# Shaping a minibinder against a TipAS antibiotic-recognition domain

The target is a TipAS antibiotic-recognition domain-containing protein from Coriobacteriia, and the sequence used here may represent a single domain of it. The site is largely helical, with aromatic and aliphatic surfaces interspersed with charged residues.

Target sequence: MKPQDAFEQLKREGLEGFEREYGQEARERYGDAAIEQANQRMMALTKDEWDAKELLEESIKVQLRLAMATGDPASAESNELARMHERWIAIHWGPVMRRRHI

The starting binder, a helical protein of 69 residues, has the sequence: MKTKKEILRELLKKMAKPFEDAEDIIDTLFEKIEDLDEESEEVAALVRKAFIVIVYPNGSPEIVDELFR

Predicted starting complex, target first:
Amino acid sequence: MKPQDAFEQLKREGLEGFEREYGQEARERYGDAAIEQANQRMMALTKDEWDAKELLEESIKVQLRLAMATGDPASAESNELARMHERWIAIHWGPVMRRRHI
Amino acid sequence: MKTKKEILRELLKKMAKPFEDAEDIIDTLFEKIEDLDEESEEVAALVRKAFIVIVYPNGSPEIVDELFR
């Protein structure tokens, strides 16, 4: 299997898994067009962009644990979690949600 | 003193702030699990629904279990 083909298949498998488990609820919440645009943004990511996204996702999980451990949703750890998640949103949704910028 | 459910509810609402109406959905889901055991499959399923909107990478059952330990 060529490296580029393996990368594209990994992305496709991830999106199909998400669609299978959560797709109906996500489409009911945000509409089919928004979900399809988010999926297309994910399929368009380069390997480097995808790896940066994967690292951010793991960092968000760590930060969520840190924020939970403080017991304080107003903590510095909790505020950093929110900032990290905004970056994650921008990767997946772009400025399309409440933060349109053109 | 806030419970783990209350802390997670508020954190998810902070993370969901860019999404319209997501706070309302999170509040509704957490009201359904108020009386449930934190380790039950019903809690895990409802928390995963909340994660669709705001914490997609963290929607795995393992991190939900870990947060409630």

All structures and binding outcomes described here come from computational prediction, and none has been measured. Each design is made from the current lead, the best design so far, and compared with it. Substitutions always refer to the binder.

In the starting model, binder helix 1 lays Leu11 against target Ala67, Met68, Pro73, Ser78 and Leu81, and Met15 against target Leu81 and His85. On helix 3, binder Lys49 forms a salt bridge with target Glu25. The following loop reaches target Phe18 and Trp88, and helix 4 runs along target Lys61, Leu64, Arg65 and Met68.

## Helix 3 and the surrounding contacts

The first design, Phe19→Val/Ile52→Ser, outperforms the starting binder in silico. Both side chains shrink. In the loop after helix 1, binder Val19 keeps target Tyr30 but gives up Ile89 and Trp93, while on helix 3 binder Ser52 keeps target Tyr22 but leaves Ala26. Binder Glu20 gains a contact with target Arg99. Relief of crowding is a possible explanation, although neither substitution is tested alone. This design becomes the current lead.

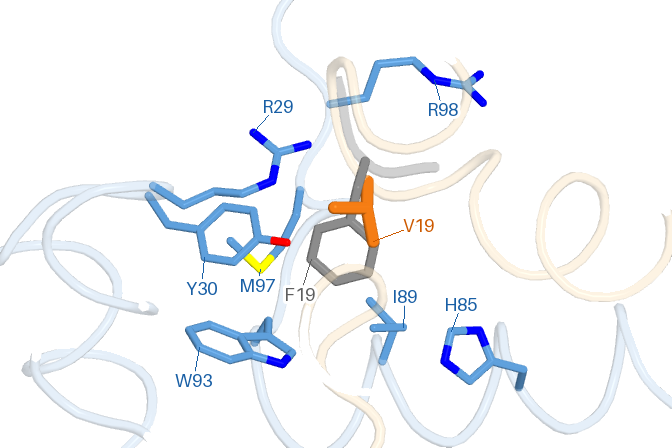
Phe19→Val near target Tyr30, Ile89 and Trp93, with the old side chain in gray, the new one in orange and target residues in blue. Here and below, any dashes link polar atoms that lie close in one sampled model; some don't hold up in repeat predictions, and the text doesn't count them.

With Phe51→Tyr/Ile54→Leu/Asn58→Phe, predicted binding is improved again, and the binder shifts on the target. Binder position 51 trades packing against target Leu64 for packing and a hydrogen bond with His85, while the backbone hydrogen bond of position 54 moves from target His85 to Tyr30. In the loop, binder Asn58 only grazed the target, whereas Phe58 lies against target Gly14, Leu15, Phe18 and Trp50 and bonds through its backbone to His92. A ring plausibly suits this nonpolar patch better than an amide, but the credit cannot be divided. All three substitutions are carried forward.

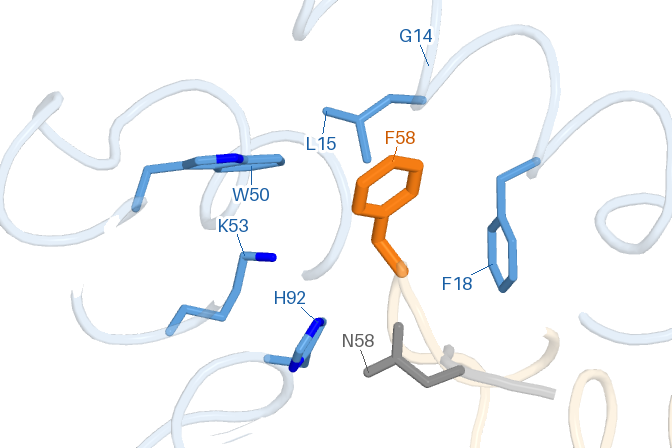
Asn58→Phe among target Gly14, Leu15, Phe18, Trp50 and His92, with the old binder laid onto the new pose.

Glu20→Ala/Ile63→Met/Glu66→Leu underperforms the current lead in silico and is set aside. Binder Ala20 rests against target Arg99, and Met63 on helix 4 has the same partners as the isoleucine. Binder Leu66, however, replaces a salt bridge to target Arg65 with a backbone hydrogen bond. Removing an acid beside target Lys61 and Arg65 may be the main cost.

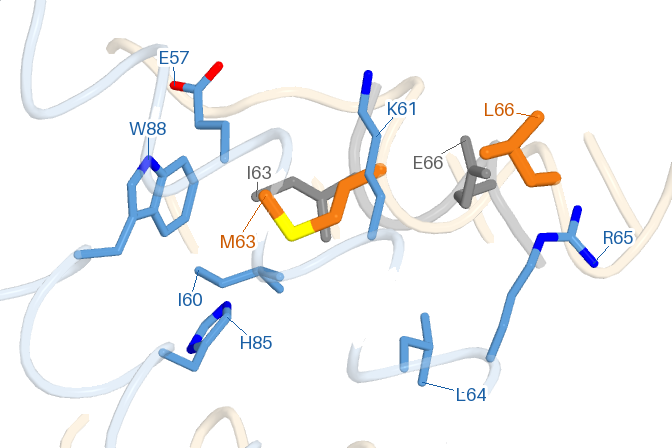
Ile63→Met/Glu66→Leu beside target Glu57, Ile60, Lys61, Arg65 and Trp88.

Lys2→Ile/Tyr56→Phe/Ile63→Met is expected to hurt, and is not retained. Binder Ile2 adds packing against target Gly71 and Pro73, but loop position 56, now without its hydroxyl, loses the hydrogen bond to target Asn39 and its contact with Trp93. That loss could explain the result. Binder Met63 again keeps its partners, yet its presence in both this design and the previous one leaves it under suspicion.

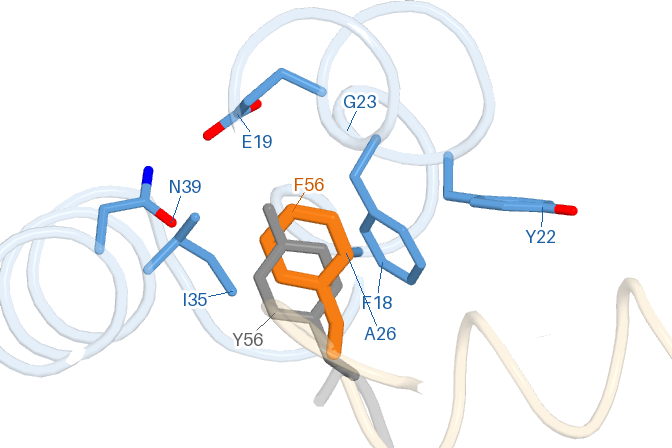
Tyr56→Phe among target Phe18, Tyr22, Ala26, Ile35 and Asn39.

The single substitution Leu54→Val reduces predicted binding, so leucine stays. Either residue makes the backbone hydrogen bond to target Tyr30, but the nearby loop rearranges: despite some new contacts, binder Pro57 leaves target Trp88 and binder Phe58 leaves target Gly14 and Leu15. The effect is probably indirect, perhaps because a β-branched residue sits less comfortably in helix 3.

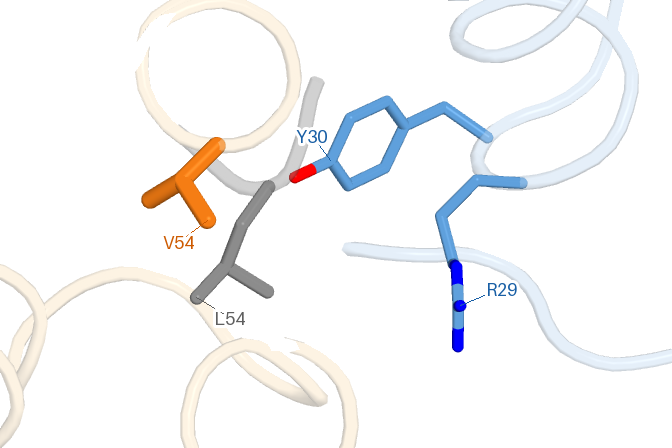
Leu54→Val next to target Arg29 and Tyr30.

At the adjacent position, Val55→Asn also underperforms in silico and is not adopted. The valine lies against target His85 and makes a backbone hydrogen bond to Trp93. The asparagine instead meets target Ile89, with which binder Pro18 loses contact. In this lead, the exchange appears to cost more than it returns.

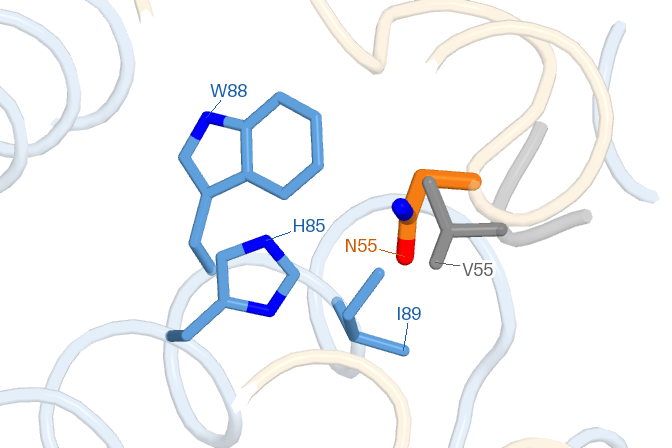
Val55→Asn with target His85, Trp88 and Ile89.

Leu8→Ala/Ala16→Asn/Val53→Ile is expected to help, and becomes the current lead. On helix 1, binder Ala8 settles against target Met68, where the leucine had no stable contact, and binder Asn16 brushes target His85 and Ile89. On helix 3, binder Ile53 keeps target Glu25, exchanges Tyr22 for Ala26, and takes over the backbone bond to Tyr30 from binder Leu54. Binder Ser52 also gains target Phe18. Together these changes suggest better seating, with no single substitution shown to be responsible.

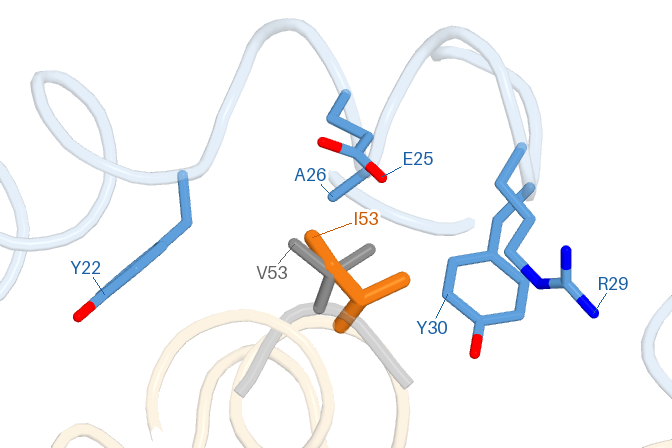
Val53→Ile beside target Tyr22, Glu25, Ala26 and Tyr30.

## Helix 1, the salt bridges and the loop after helix 3

Predicted binding is sharply reduced by Leu11→Gln/Leu54→Ile/Leu67→Gly, which is discarded. No reliable bound arrangement emerges, so only the old contacts can be interpreted. Binder Leu11 and Leu67 both cover target Met68 and its nonpolar neighbors. A polar amide at one position and no side chain at the other would probably dismantle this packing, and glycine may also loosen helix 4.

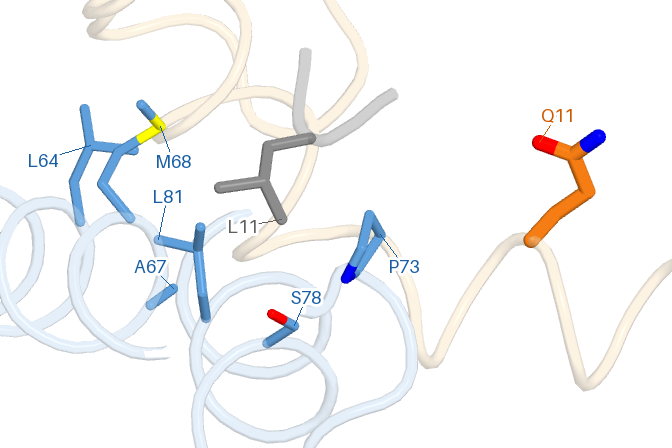
Leu11→Gln near target Ala67, Met68, Pro73 and Ser78, with the variant laid onto the earlier design's pose.

Lys49→Phe, on its own, underperforms by a wide margin in silico, and again the binder cannot be placed with confidence. The lysine lies along target Tyr22 and pairs its charge with Glu25. A phenyl ring could supply packing but no charge, which suggests that the salt bridge helps to position helix 3. Lysine is kept.

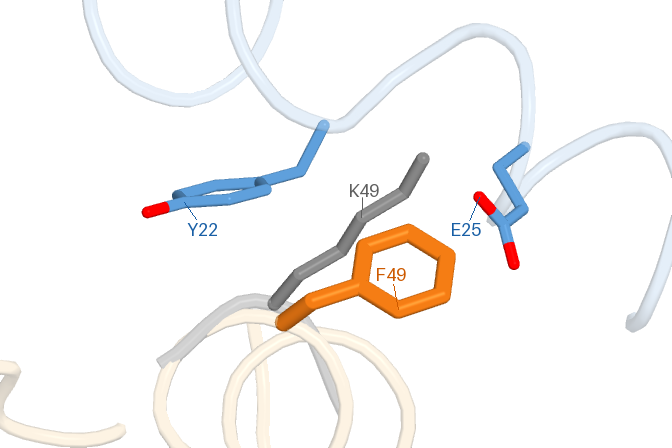
Lys49→Phe near target Tyr22 and Glu25, with the variant laid onto the earlier design's pose.

Glu10→Val/Ile25→Ala/Phe58→Trp leaves predicted binding essentially unchanged, and the current lead stands. Binder Val10 still meets target Pro73, while Ala25 on binder helix 2 scarcely reaches target Arg29. Binder Trp58 keeps target His92 and exchanges Trp88 for Lys11, Leu15, Met42, Met43 and Trp50. There seems to be room for a larger ring, although it brings no net gain in this combination.

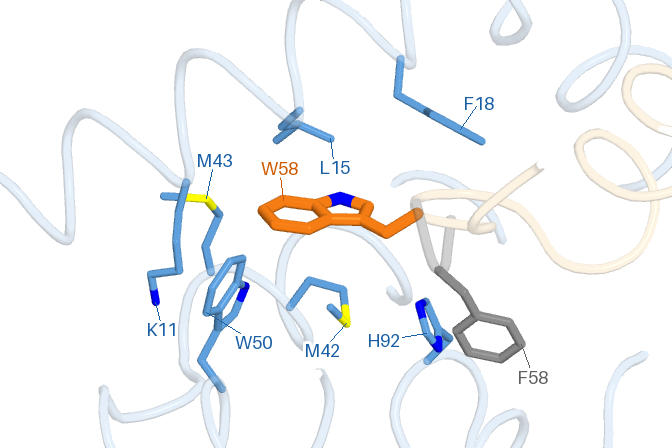
Phe58→Trp among target Lys11, Leu15, Met42, Met43, Trp50 and His92.

The Leu11→Met/Arg69→Ser design performs about as well as the current lead in silico and does not replace it. Binder Met11 preserves the leucine's contacts and adds target Leu81, as might be expected of a flexible hydrophobic chain. At the binder's C terminus, Ser69 removes a positive charge close to target Arg65, but also most of the packing there.

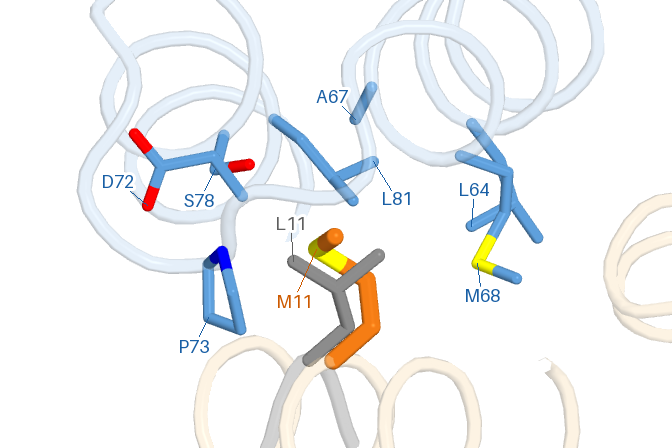
Leu11→Met among target Ala67, Met68, Pro73, Ser78 and Leu81.

Leu11→Phe/Asn16→Ser/Leu67→Tyr is expected to hurt severely and is dropped. Binder Tyr67 keeps the leucine's partners, and Ser16 gives up only marginal contacts. Binder Phe11 leaves target Met68 and Ser78 for Asp72 and Leu81, while binder Ile7 and Ala8 both come away from target Met68. The rigid ring may lever the start of helix 1 off the surface, though the added bulk at position 67 could contribute.

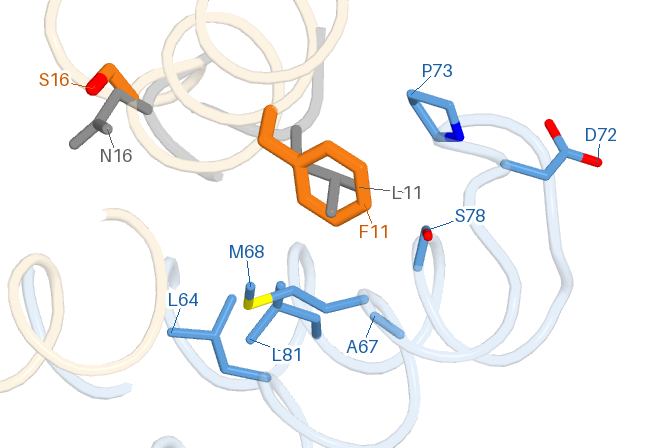
Leu11→Phe/Asn16→Ser with target Ala67, Met68, Asp72, Pro73 and Leu81.

Leu11→Phe/Arg48→Trp/Glu66→Asp greatly reduces predicted binding, gives no dependable pose and is likewise dropped. Binder Arg48 has no stable target contact to lose, whereas the shorter Asp66 might struggle to maintain the salt bridge to target Arg65. Phenylalanine at binder position 11 is common to this design and the last, which implicates it without isolating it.

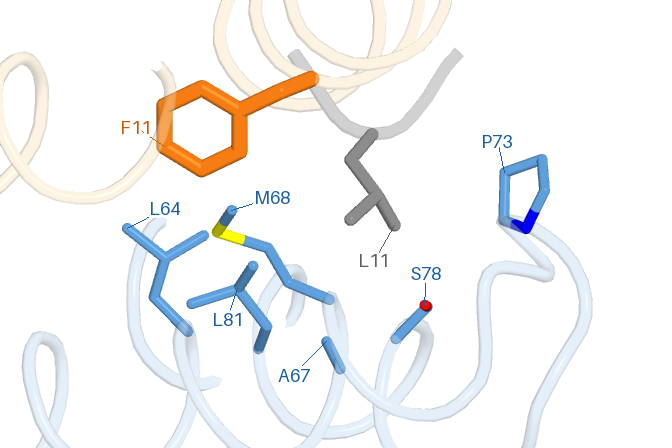
Leu11→Phe with target Ala67, Met68, Pro73, Ser78 and Leu81.

Lys4→Asp/Ser52→Asn/Pro61→Met underperforms in silico and is not carried forward. Binder Asp4 moves closer to target Met68, binder Asn52 adds a hydrogen bond to target Tyr22, and binder Met61 reaches target Glu57 and Trp88. These gains do not explain the outcome. One possibility is that the proline helps to shape the start of helix 4.

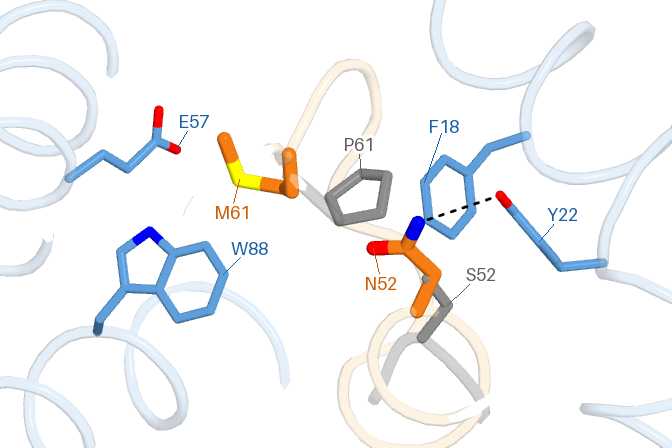
Ser52→Asn/Pro61→Met with target Phe18, Tyr22, Glu57 and Trp88.

For Met15→Val/Arg69→Gln, predicted binding is about the same, so the current lead remains. On helix 1, binder Val15 keeps the packing against target Leu81 and His85 and the backbone bond to His85, and adds Ala82. Binder Gln69 makes no lasting contact. A smaller hydrophobic residue thus seems sufficient at position 15, and the terminal arginine appears dispensable.

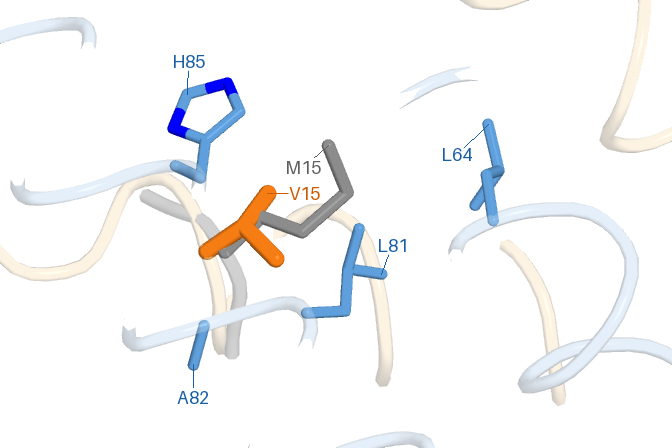
Met15→Val beside target Leu81, Ala82 and His85.

Ala8→Val/Glu10→Ala/Pro57→Lys strongly underperforms in silico and is rejected. The binder shifts, and its loop position 57 exchanges packing against target Ala38 for a salt bridge with Asp48. Binder positions 8 and 10 disengage from target Met68 and Pro73, and binder Leu11 loses target Ala67 and Ser78. The new charge pair apparently cannot compensate for a displaced helix 1, although which substitution drives the movement is unresolved.

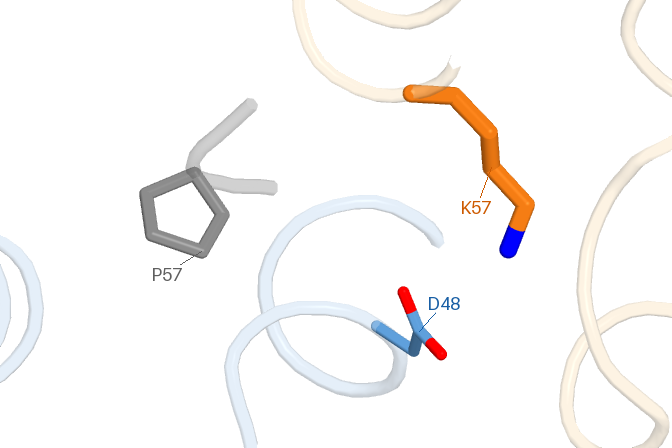
Pro57→Lys and target Asp48, with the old binder laid onto the new pose.

Met15→Ser alone causes a large reduction in predicted binding, and methionine is retained. The serine only skims target His85 and Ile89, losing both the packing against Leu81 and the backbone bond to His85. Binder Ile7, Ala8 and Leu11 lose contacts too. Since valine is tolerated here, the likely requirement is enough nonpolar surface to hold helix 1 in place.

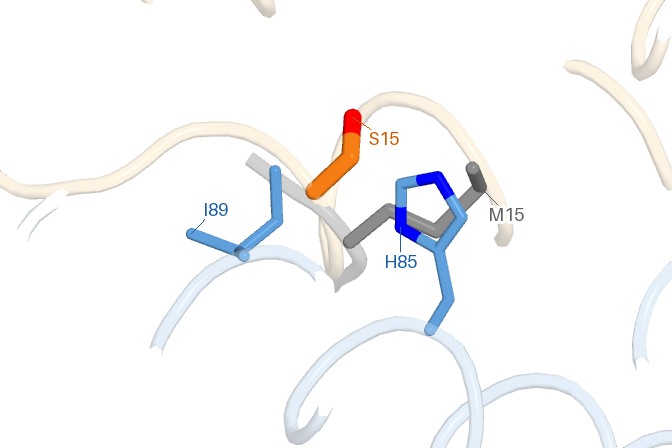
Met15→Ser near target His85 and Ile89, with the old binder laid onto the new pose.

## The end of helix 3, helix 2 and the C terminus

Val55→Asn, now made in the lead that carries Ala8, Asn16 and Ile53, improves predicted binding and is carried forward. Here both valine and asparagine lie against target Trp88. Binder Leu11 gains packing against target Leu81, binder Lys49 against target Glu25 and binder Phe58 against target Arg41, while the losses include the hydrogen bond from binder Ser60 to target Glu57. The reversal from the earlier attempt may arise because the valine no longer has contacts with target His85 and Trp93 to forfeit. The value of a substitution can therefore depend on the sequence around it.

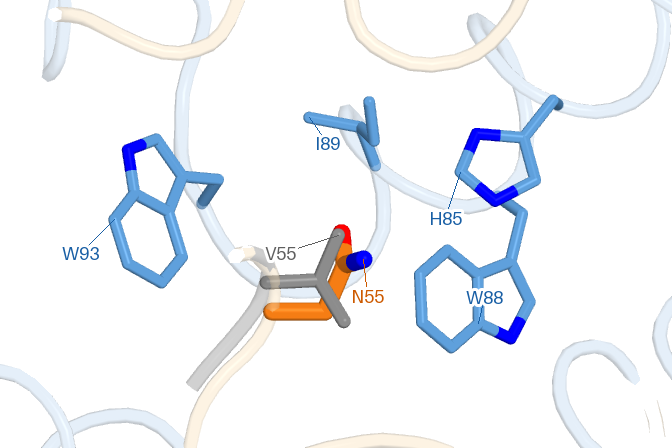
Val55→Asn with target His85, Trp88, Ile89 and Trp93.

Ile25→Gln/Arg69→Tyr makes no appreciable difference to predicted binding and is not adopted. Binder Gln25 stays against target Arg29 and adds a hydrogen bond to Tyr30, while binder Tyr69 finds no steady partner. The new bond may do little more than replace one with water.

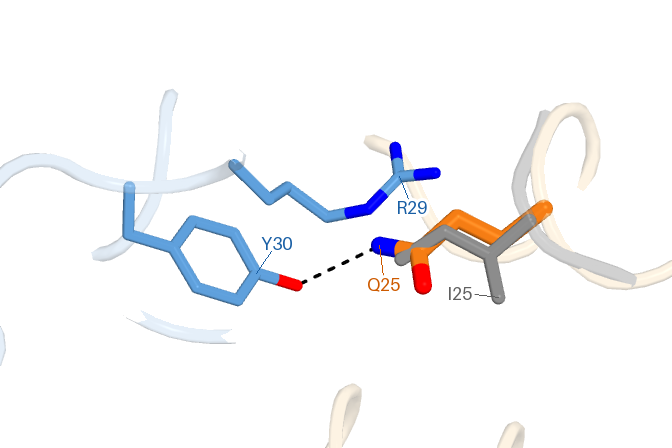
Ile25→Gln next to target Arg29 and Tyr30.

## The interface as a whole

The best design overall carries Leu8→Ala/Ala16→Asn/Phe19→Val/Phe51→Tyr/Ile52→Ser/Val53→Ile/Ile54→Leu/Val55→Asn/Asn58→Phe. It far outperforms the starting binder in silico, and its interface is predicted with confidence.

Final sequence: MKTKKEIARELLKKMNKPVEDAEDIIDTLFEKIEDLDEESEEVAALVRKAYSILNYPFGSPEIVDELFR

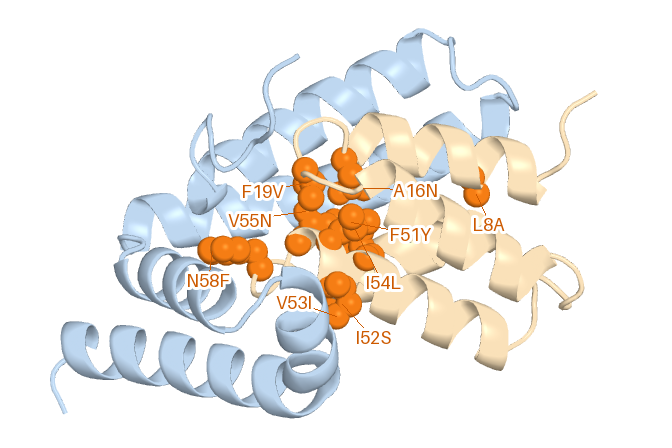
The whole final complex, with the target in pale blue, the binder in pale orange and the side chains that differ from the start as orange spheres.

The predictions favor a binder that holds helix 1 against target Met68, Pro73, Leu81 and His85 through nonpolar, nonaromatic side chains: leucine or methionine at position 11, and methionine or valine at 15. They also favor lysine at binder position 49, opposite target Glu25, and leucine over valine at 54. With less certainty, because the evidence comes from combined substitutions, they favor hydrogen-bonding tyrosines at 51 and 56, a large aromatic at 58, prolines at 57 and 61, glutamate at 66 facing target Arg65, and leucine at 67. Binder positions 25 and 69 tolerate varied chemistry, whereas asparagine at 55 is expected to help only in a suitable background.

The clearest changes to avoid are serine at binder position 15 and phenylalanine at 49, each of which alone greatly reduces predicted binding. Phenylalanine or glutamine at 11 is also suspect. Across the series, the predictions favor preserving the hydrophobic seat of helix 1 and the existing salt bridges over simply adding contacts elsewhere.